# Side-chain preferences of a minibinder against a Spo0A homolog

A phenylalanine near the start of a helix marked the binding site on the stage 0 sporulation protein A (Spo0A) homolog from Eubacteriales. A helical minibinder of 67 residues surrounded this ring with its second and third helices and extended to neighboring target loops. All structures and binding changes described here were computed predictions, and none was measured at the bench.

Target sequence: MSKVLLINDCKFESMVMRDILDEMGYDVEIANEFEAVEKTKYSYPDIVIANLIMKSVLGDELLQKIKNNNRKIRCILSSNNPIQLNDFKDKNVDAVIHTPINRDELSAALKNNIESAELQEIKFKFCPYCGGKLSGDFKFCPDCGHKLI

Starting binder sequence: NDKEFEELKKEILEYKKEIDKYKDKEIDDEYKKFFRFFIQMRNRGDTIEQAKYYFKTFKLWVELYLQ

Predicted structure:
Amino acid sequence: MSKVLLINDCKFESMVMRDILDEMGYDVEIANEFEAVEKTKYSYPDIVIANLIMKSVLGDELLQKIKNNNRKIRCILSSNNPIQLNDFKDKNVDAVIHTPINRDELSAALKNNIESAELQEIKFKFCPYCGGKLSGDFKFCPDCGHKLI
Amino acid sequence: NDKEFEELKKEILEYKKEIDKYKDKEIDDEYKKFFRFFIQMRNRGDTIEQAKYYFKTFKLWVELYLQ
Repeated sequence: MSKVLLINDCKFESMVMRDILDEMGYDVEIANEFEAVEKTKYSYPDIVIANLIMKSVLGDELLQKIKNNNRKIRCILSSNNPIQLNDFKDKNVDAVIHTPINRDELSAALKNNIESAELQEIKFKFCPYCGGKLSGDFKFCPDCGHKLI
Repeated sequence: NDKEFEELKKEILEYKKEIDKYKDKEIDDEYKKFFRFFIQMRNRGDTIEQAKYYFKTFKLWVELYLQ
């Protein structure tokens, strides 16, 4: 049974991802971003999944440290932003996934096979900050003013 | 499917009113992340069942946090 170490400062998302991974048959452990590198030395995970943007640590830098310590660990980067694997080629990241979770994308990233990182850029129909409906491609939400890029 | 998402959004906003009574920064921070995920799922065309699952899990986290 493959071991997965999850590192994400979003607590409810960690619960969601652990539940999905458990259903897939993985042995899952959660670590905070400060203990993660040290924990890989004792837990011996086969796979590490780290979120890119965390309060104190960038996930790509964290995964680079983990990979440098043990090149056999498969390192997966997650984000709710439209990242691409090619953007992290200098960090030895093995795959990227996007949140909210897509089960097919997650399954592909967990395997030693081809990862599918193709994510069609979806135009916002609704603002992710206020929920207001967007009738066009705005740089800033006309309702709450948040940048949408 | 838009009707179901609008109904769920209303449930989420009502729940927000209840958790605001705690005046708790951790709950507020987690809510903002959850709400962003909800809208991203809607924009992406995910099923209502997936969105309901995320909402249920967020509510469970709140309950555990308040223990």

Each mutant was made from, and compared with, the best design so far, called the template. Mutations always refer to the binder.

## 1. Asp2Glu

Asp2Glu left predicted affinity essentially unchanged. The aspartate, in the binder's first helix, had no consistent contact with the target, and the longer glutamate only grazed target Phe126. The starting design remained the template.

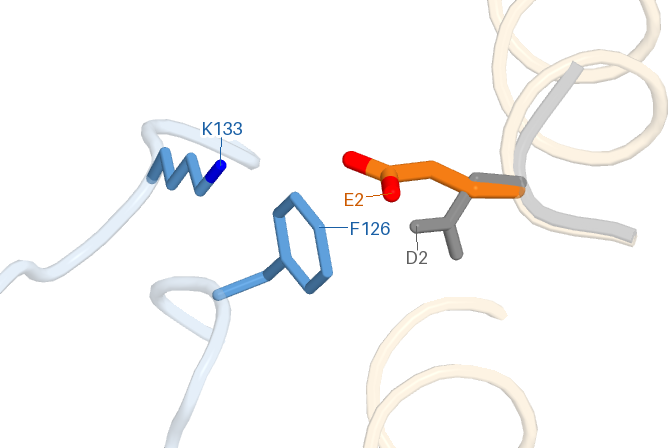
Asp2Glu near target Phe126 and Lys133, with the old side chain in gray, the new one in orange and target residues in blue. Dashes in these pictures mark polar contacts in a single prediction; only those that persist from model to model count as bonds in the text.

## 2. Gln40Ile

Predicted affinity rose with Gln40Ile, in the second helix. Glutamine had hydrogen-bonded to the backbone of target Asn80 and rested against target Pro100. Isoleucine gave up the bond and packed against both residues, suggesting that this spot suited a branched nonpolar group better than an amide. Elsewhere, binder Lys33 gained contact with target Phe12, while binder Asn43 lost target Phe124. This mutant became the template.

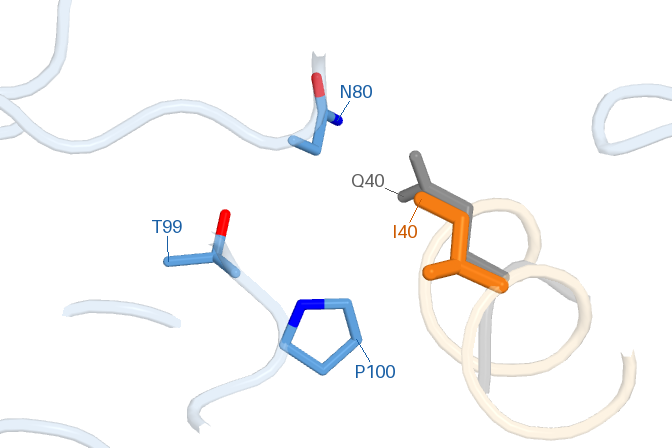
Gln40Ile beside target Asn80, Thr99 and Pro100.

## 3. Asp2Glu

Repeated on the new template, Asp2Glu was again computed to be neutral. The glutamate now lay against target Phe126, where aspartate had made no lasting contact, but binder Ile40 lost its packing with target Asn80. The mutation was not retained.

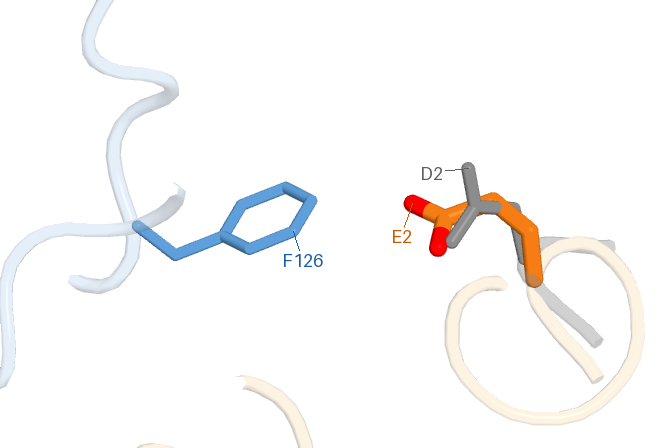
Asp2Glu with target Phe126.

## 4. Lys52Arg

Lys52Arg, in the third helix, made no appreciable difference to predicted affinity and was set aside. Neither side chain engaged the target consistently, and the positive charge was conserved. Binder Ile39 lost contact with target Cys127 at no evident cost.

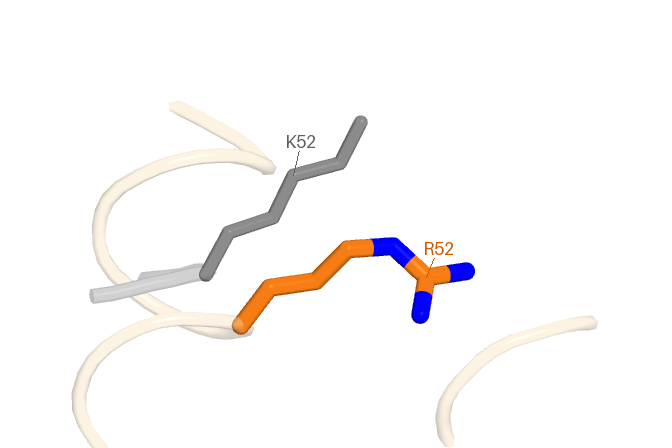
Lys52Arg, with no target residue close enough to be drawn.

## 5. Ile39Leu

Ile39Leu was predicted to be tolerated, without benefit. From the second helix, isoleucine had touched Phe126, Cys127, Pro128 and Gly131 in the target's cysteine-bearing loop; leucine kept only Pro128 and Gly131. Binder Lys9 and Phe35 also lost contacts with this loop, so its exact packing appeared to matter little. Isoleucine stayed.

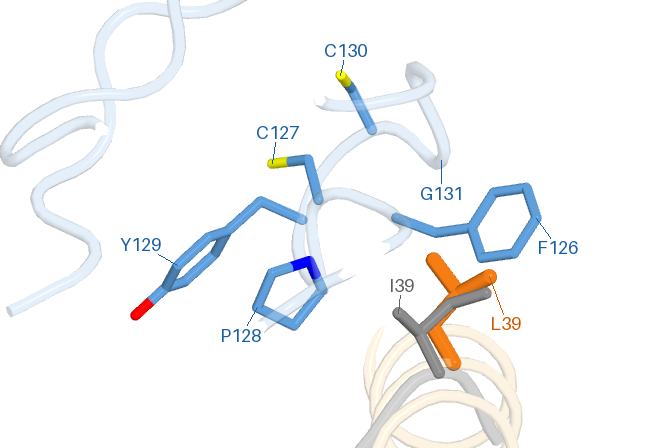
Ile39Leu along the target segment from Phe126 to Gly131.

## 6. Phe35Pro

Predicted affinity fell sharply with Phe35Pro, which was discarded. The ring had lain against target Tyr129, Cys130 and Gly131, whereas proline made no persistent contact. Binder Gln50 also lost its bond to the backbone of target Ile101. Proline lacks the amide hydrogen needed for helical hydrogen bonding, so strain in the second helix may have added to the lost packing; this mutant could not separate the two effects.

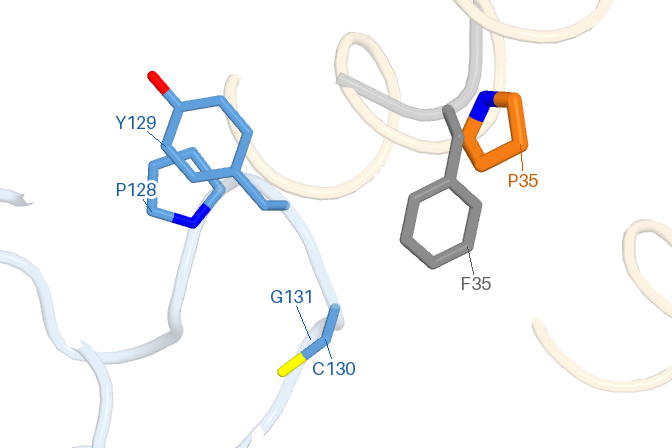
Phe35Pro near target Pro128, Tyr129, Cys130 and Gly131.

## 7. Gln50Gly

Gln50Gly was computed to be neither favorable nor unfavorable. Glycine removed a hydrogen bond from the third helix to the backbone of target Ile101. Either that bond was dispensable, or new contacts, of binder Arg36 with target Tyr129 and binder Asn43 with target Phe124, compensated. The template was unchanged.

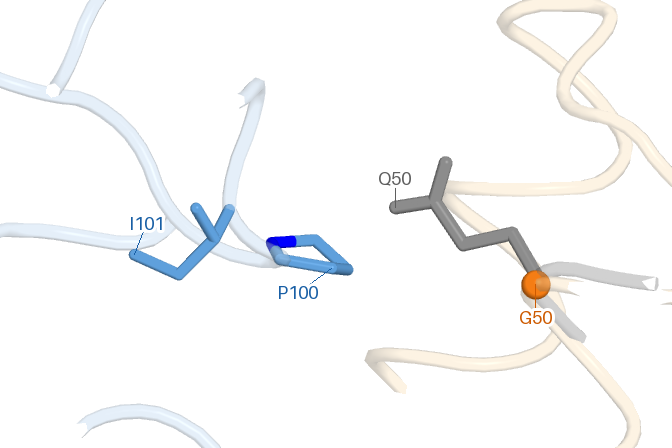
Gln50Gly beside target Pro100 and Ile101.

## 8. Ile39Val

Predicted affinity held level with Ile39Val. The shorter valine maintained none of isoleucine's contacts with target Phe126, Cys127, Pro128 and Gly131. Together with the leucine mutant, this suggested that position 39 contributed less than its extensive packing implied. Valine was not adopted.

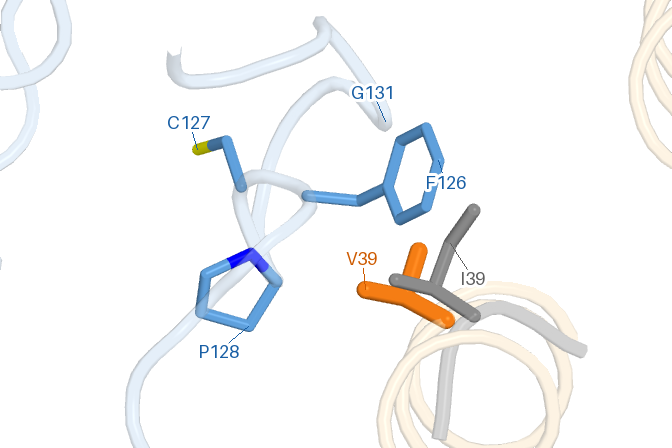
Ile39Val with target Phe126, Cys127, Pro128 and Gly131.

## 9. Asp29Asn

Asp29Asn was predicted to be tolerated but was not carried forward. Neutralizing this aspartate, early in the second helix, removed a salt bridge to target Lys55. Ion pairs exposed to water often contribute little net stability, which may have been the case here.

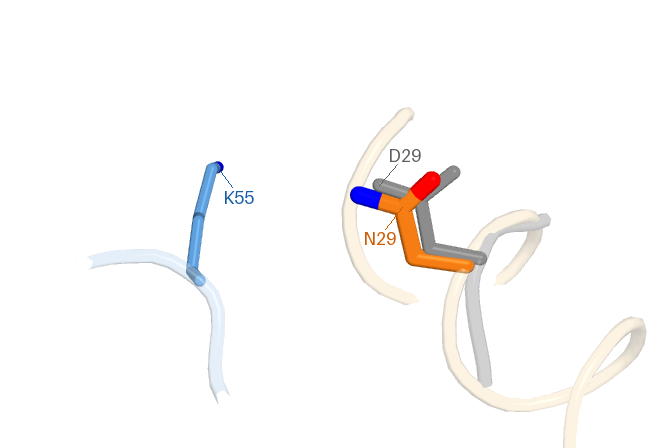
Asp29Asn near target Lys55.

## 10. Leu64Trp

Leu64Trp had little effect on computed affinity. Leucine, near the end of the third helix, had only brushed target Met15. The much larger tryptophan found no stable partner, and binder Leu60 lost its own contact with that methionine. Leucine was kept.

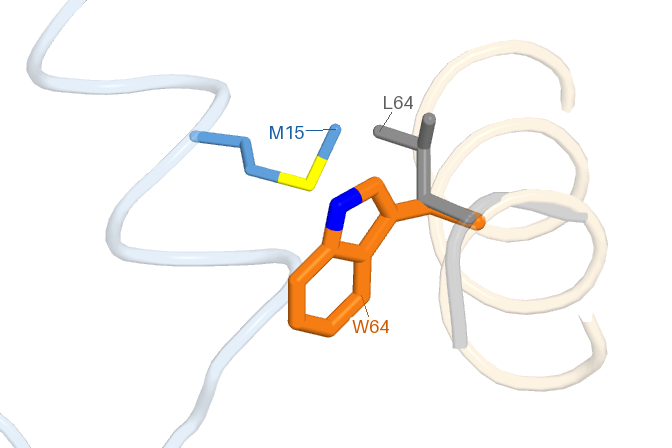
Leu64Trp with target Met15.

## 11. Lys9Gln

With Lys9Gln, in the first helix, predicted affinity stayed about the same. Glutamine preserved lysine's hydrogen bond to the backbone of target Gly131, though not its packing there. A neutral donor apparently served as well as a charged one, and the template stood.

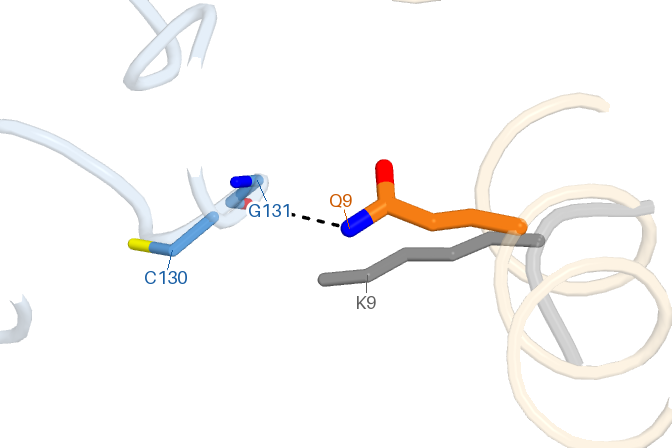
Lys9Gln beside target Cys130 and Gly131.

## 12. Glu30Arg

The charge reversal Glu30Arg was computed to be unfavorable and was rejected. From the second helix, glutamate had packed against target Cys10 and Lys11 and hydrogen-bonded to the backbone of target Lys11 and Phe12. A carboxylate suits the free amide groups at the start of a helix, a role arginine cannot fill.

Arginine still touched target Cys10, but bonded instead to the backbone of target Asp9 and brought its charge close to target Lys55. Binder Lys33 and Tyr54 also lost contact with target Phe12. Lost bonding and repulsion probably both contributed.

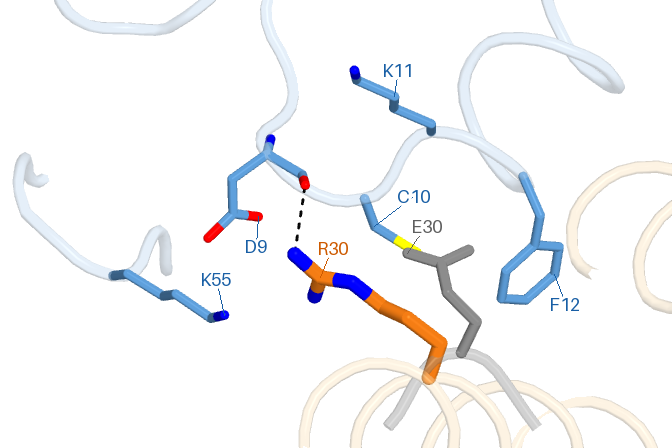
Glu30Arg among target Asp9, Cys10, Lys11, Phe12 and Lys55.

## 13. Arg44Ile

Arg44Ile was predicted to be severely damaging, so arginine was retained. It had reached from the second helix to hydrogen-bond with the backbone of target Pro100. Isoleucine, shorter and without a side-chain donor, merely skimmed target Gln120 and Ile122. The size of the loss suggested that arginine's reach and backbone bond anchored this end of the helix.

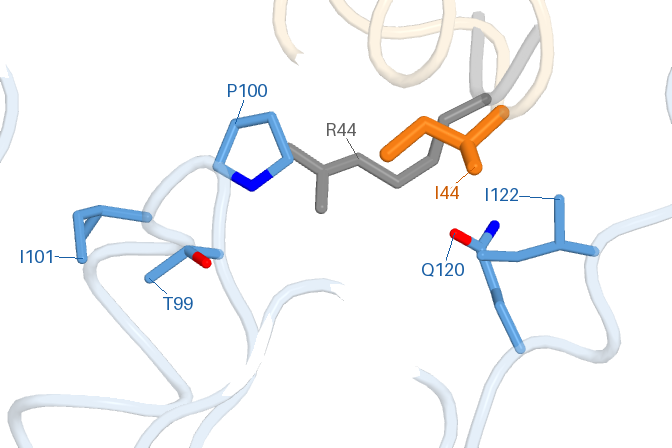
Arg44Ile with target Thr99, Pro100, Ile101, Gln120 and Ile122.

## 14. Arg36Phe

Predicted affinity fell with Arg36Phe, also in the second helix. A hydrogen bond to target Asn81 was exchanged for ring packing against target Asn80, Pro128 and Tyr129, while binder Ile40 lost target Asn80 and gained target Phe124. The added packing apparently did not repay the loss of the polar interaction, and the mutation was dropped.

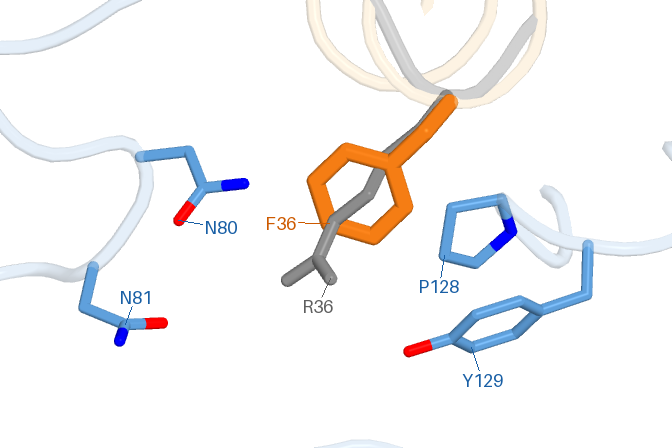
Arg36Phe near target Asn80, Asn81, Pro128 and Tyr129.

## 15. Phe37Asn

Phe37Asn was computed to be unfavorable and was not kept. From the middle of the second helix, the ring had spanned target Phe12, Glu13, Asn80, Thr99 and Pro100. Asparagine still touched Phe12 and Pro100 and formed a hydrogen bond to Glu13, but no longer reached Asn80 or Thr99. A small amide was probably a poor filler for this central space.

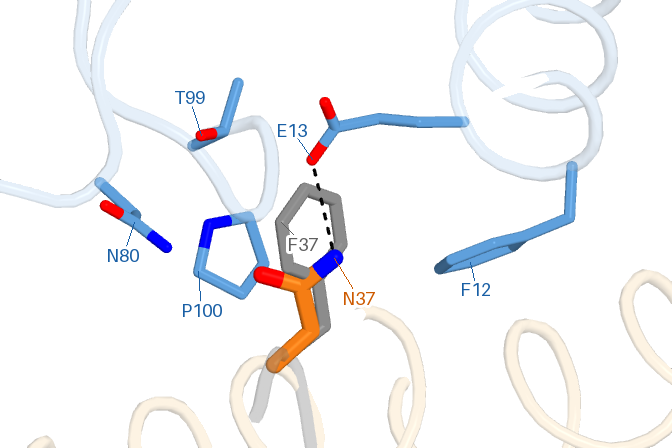
Phe37Asn among target Phe12, Glu13, Asn80, Thr99 and Pro100.

## 16. Asn43Ser

Asn43Ser was predicted to be neutral, leaving the template as it was. Asparagine, late in the second helix, had packed against target Lys125 and Phe126 and bonded to their backbone. Serine made only glancing contact with these residues and target Lys123. The contacts did not explain why this loss cost so little.

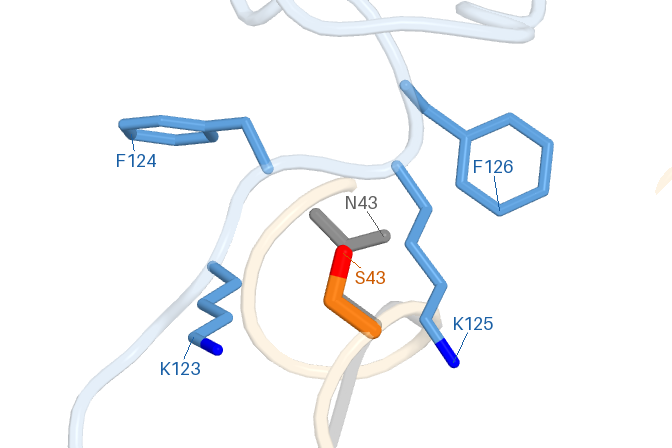
Asn43Ser along the target segment from Lys123 to Phe126.

## 17. Phe34Leu

Phe34Leu was predicted to be advantageous and was carried forward. Both side chains packed from the second helix against target Phe12. Binder Asn43 regained target Phe124, while binder Ile39 lost target Cys127 and binder Tyr54 lost target Phe12. Leucine may have fitted more easily among the surrounding rings, although the contacts offered no clear explanation.

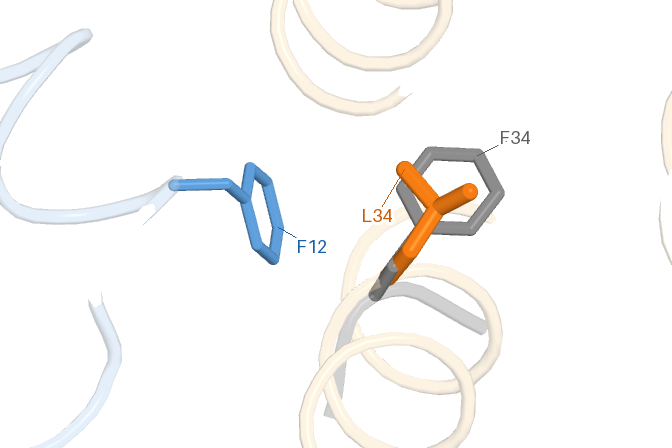
Phe34Leu beside target Phe12.

## The resulting design and the target's preferences

The best design was Gln40Ile/Phe34Leu. Its predicted binding was far better than that of the starting design, and its interface was modelled with confidence.

Final binder sequence: NDKEFEELKKEILEYKKEIDKYKDKEIDDEYKKLFRFFIIMRNRGDTIEQAKYYFKTFKLWVELYLQ

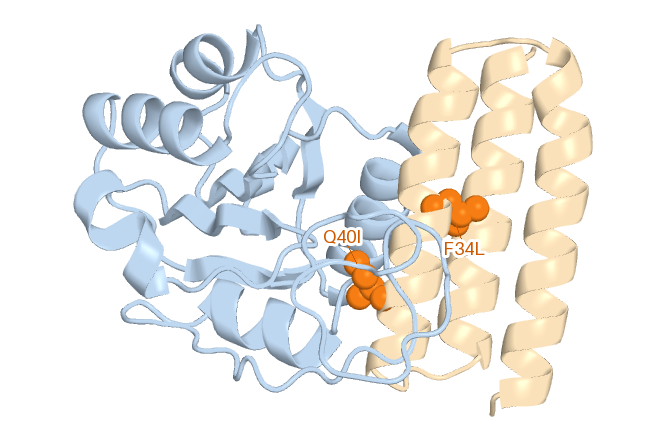
The final complex, with the target in pale blue, the binder in pale orange and binder Leu34 and Ile40 as orange spheres.

The predictions favored an interface carried by the binder's second helix. Its center was nonpolar: leucine at 34 against target Phe12, isoleucine at 40 against target Asn80 and Pro100, and phenylalanine at 37 bridging these surfaces. Phenylalanine at 35 met the target's cysteine-bearing loop. Around this center, the favored side chains were polar: glutamate at 30 for the backbone of target Lys11 and Phe12, arginine at 36 for target Asn81, and arginine at 44 for the backbone of target Pro100. The aromatic residues of the third helix also touched the target, but their contribution was not tested.

The substitutions tried at binder positions 2, 9, 29, 39, 43, 50, 52 and 64 made little predicted difference, even where contacts vanished. The predictions weighed against a positive charge at 30, an aromatic ring at 36 and a small polar residue at 37, and most strongly against proline at 35 and a short nonpolar side chain at 44.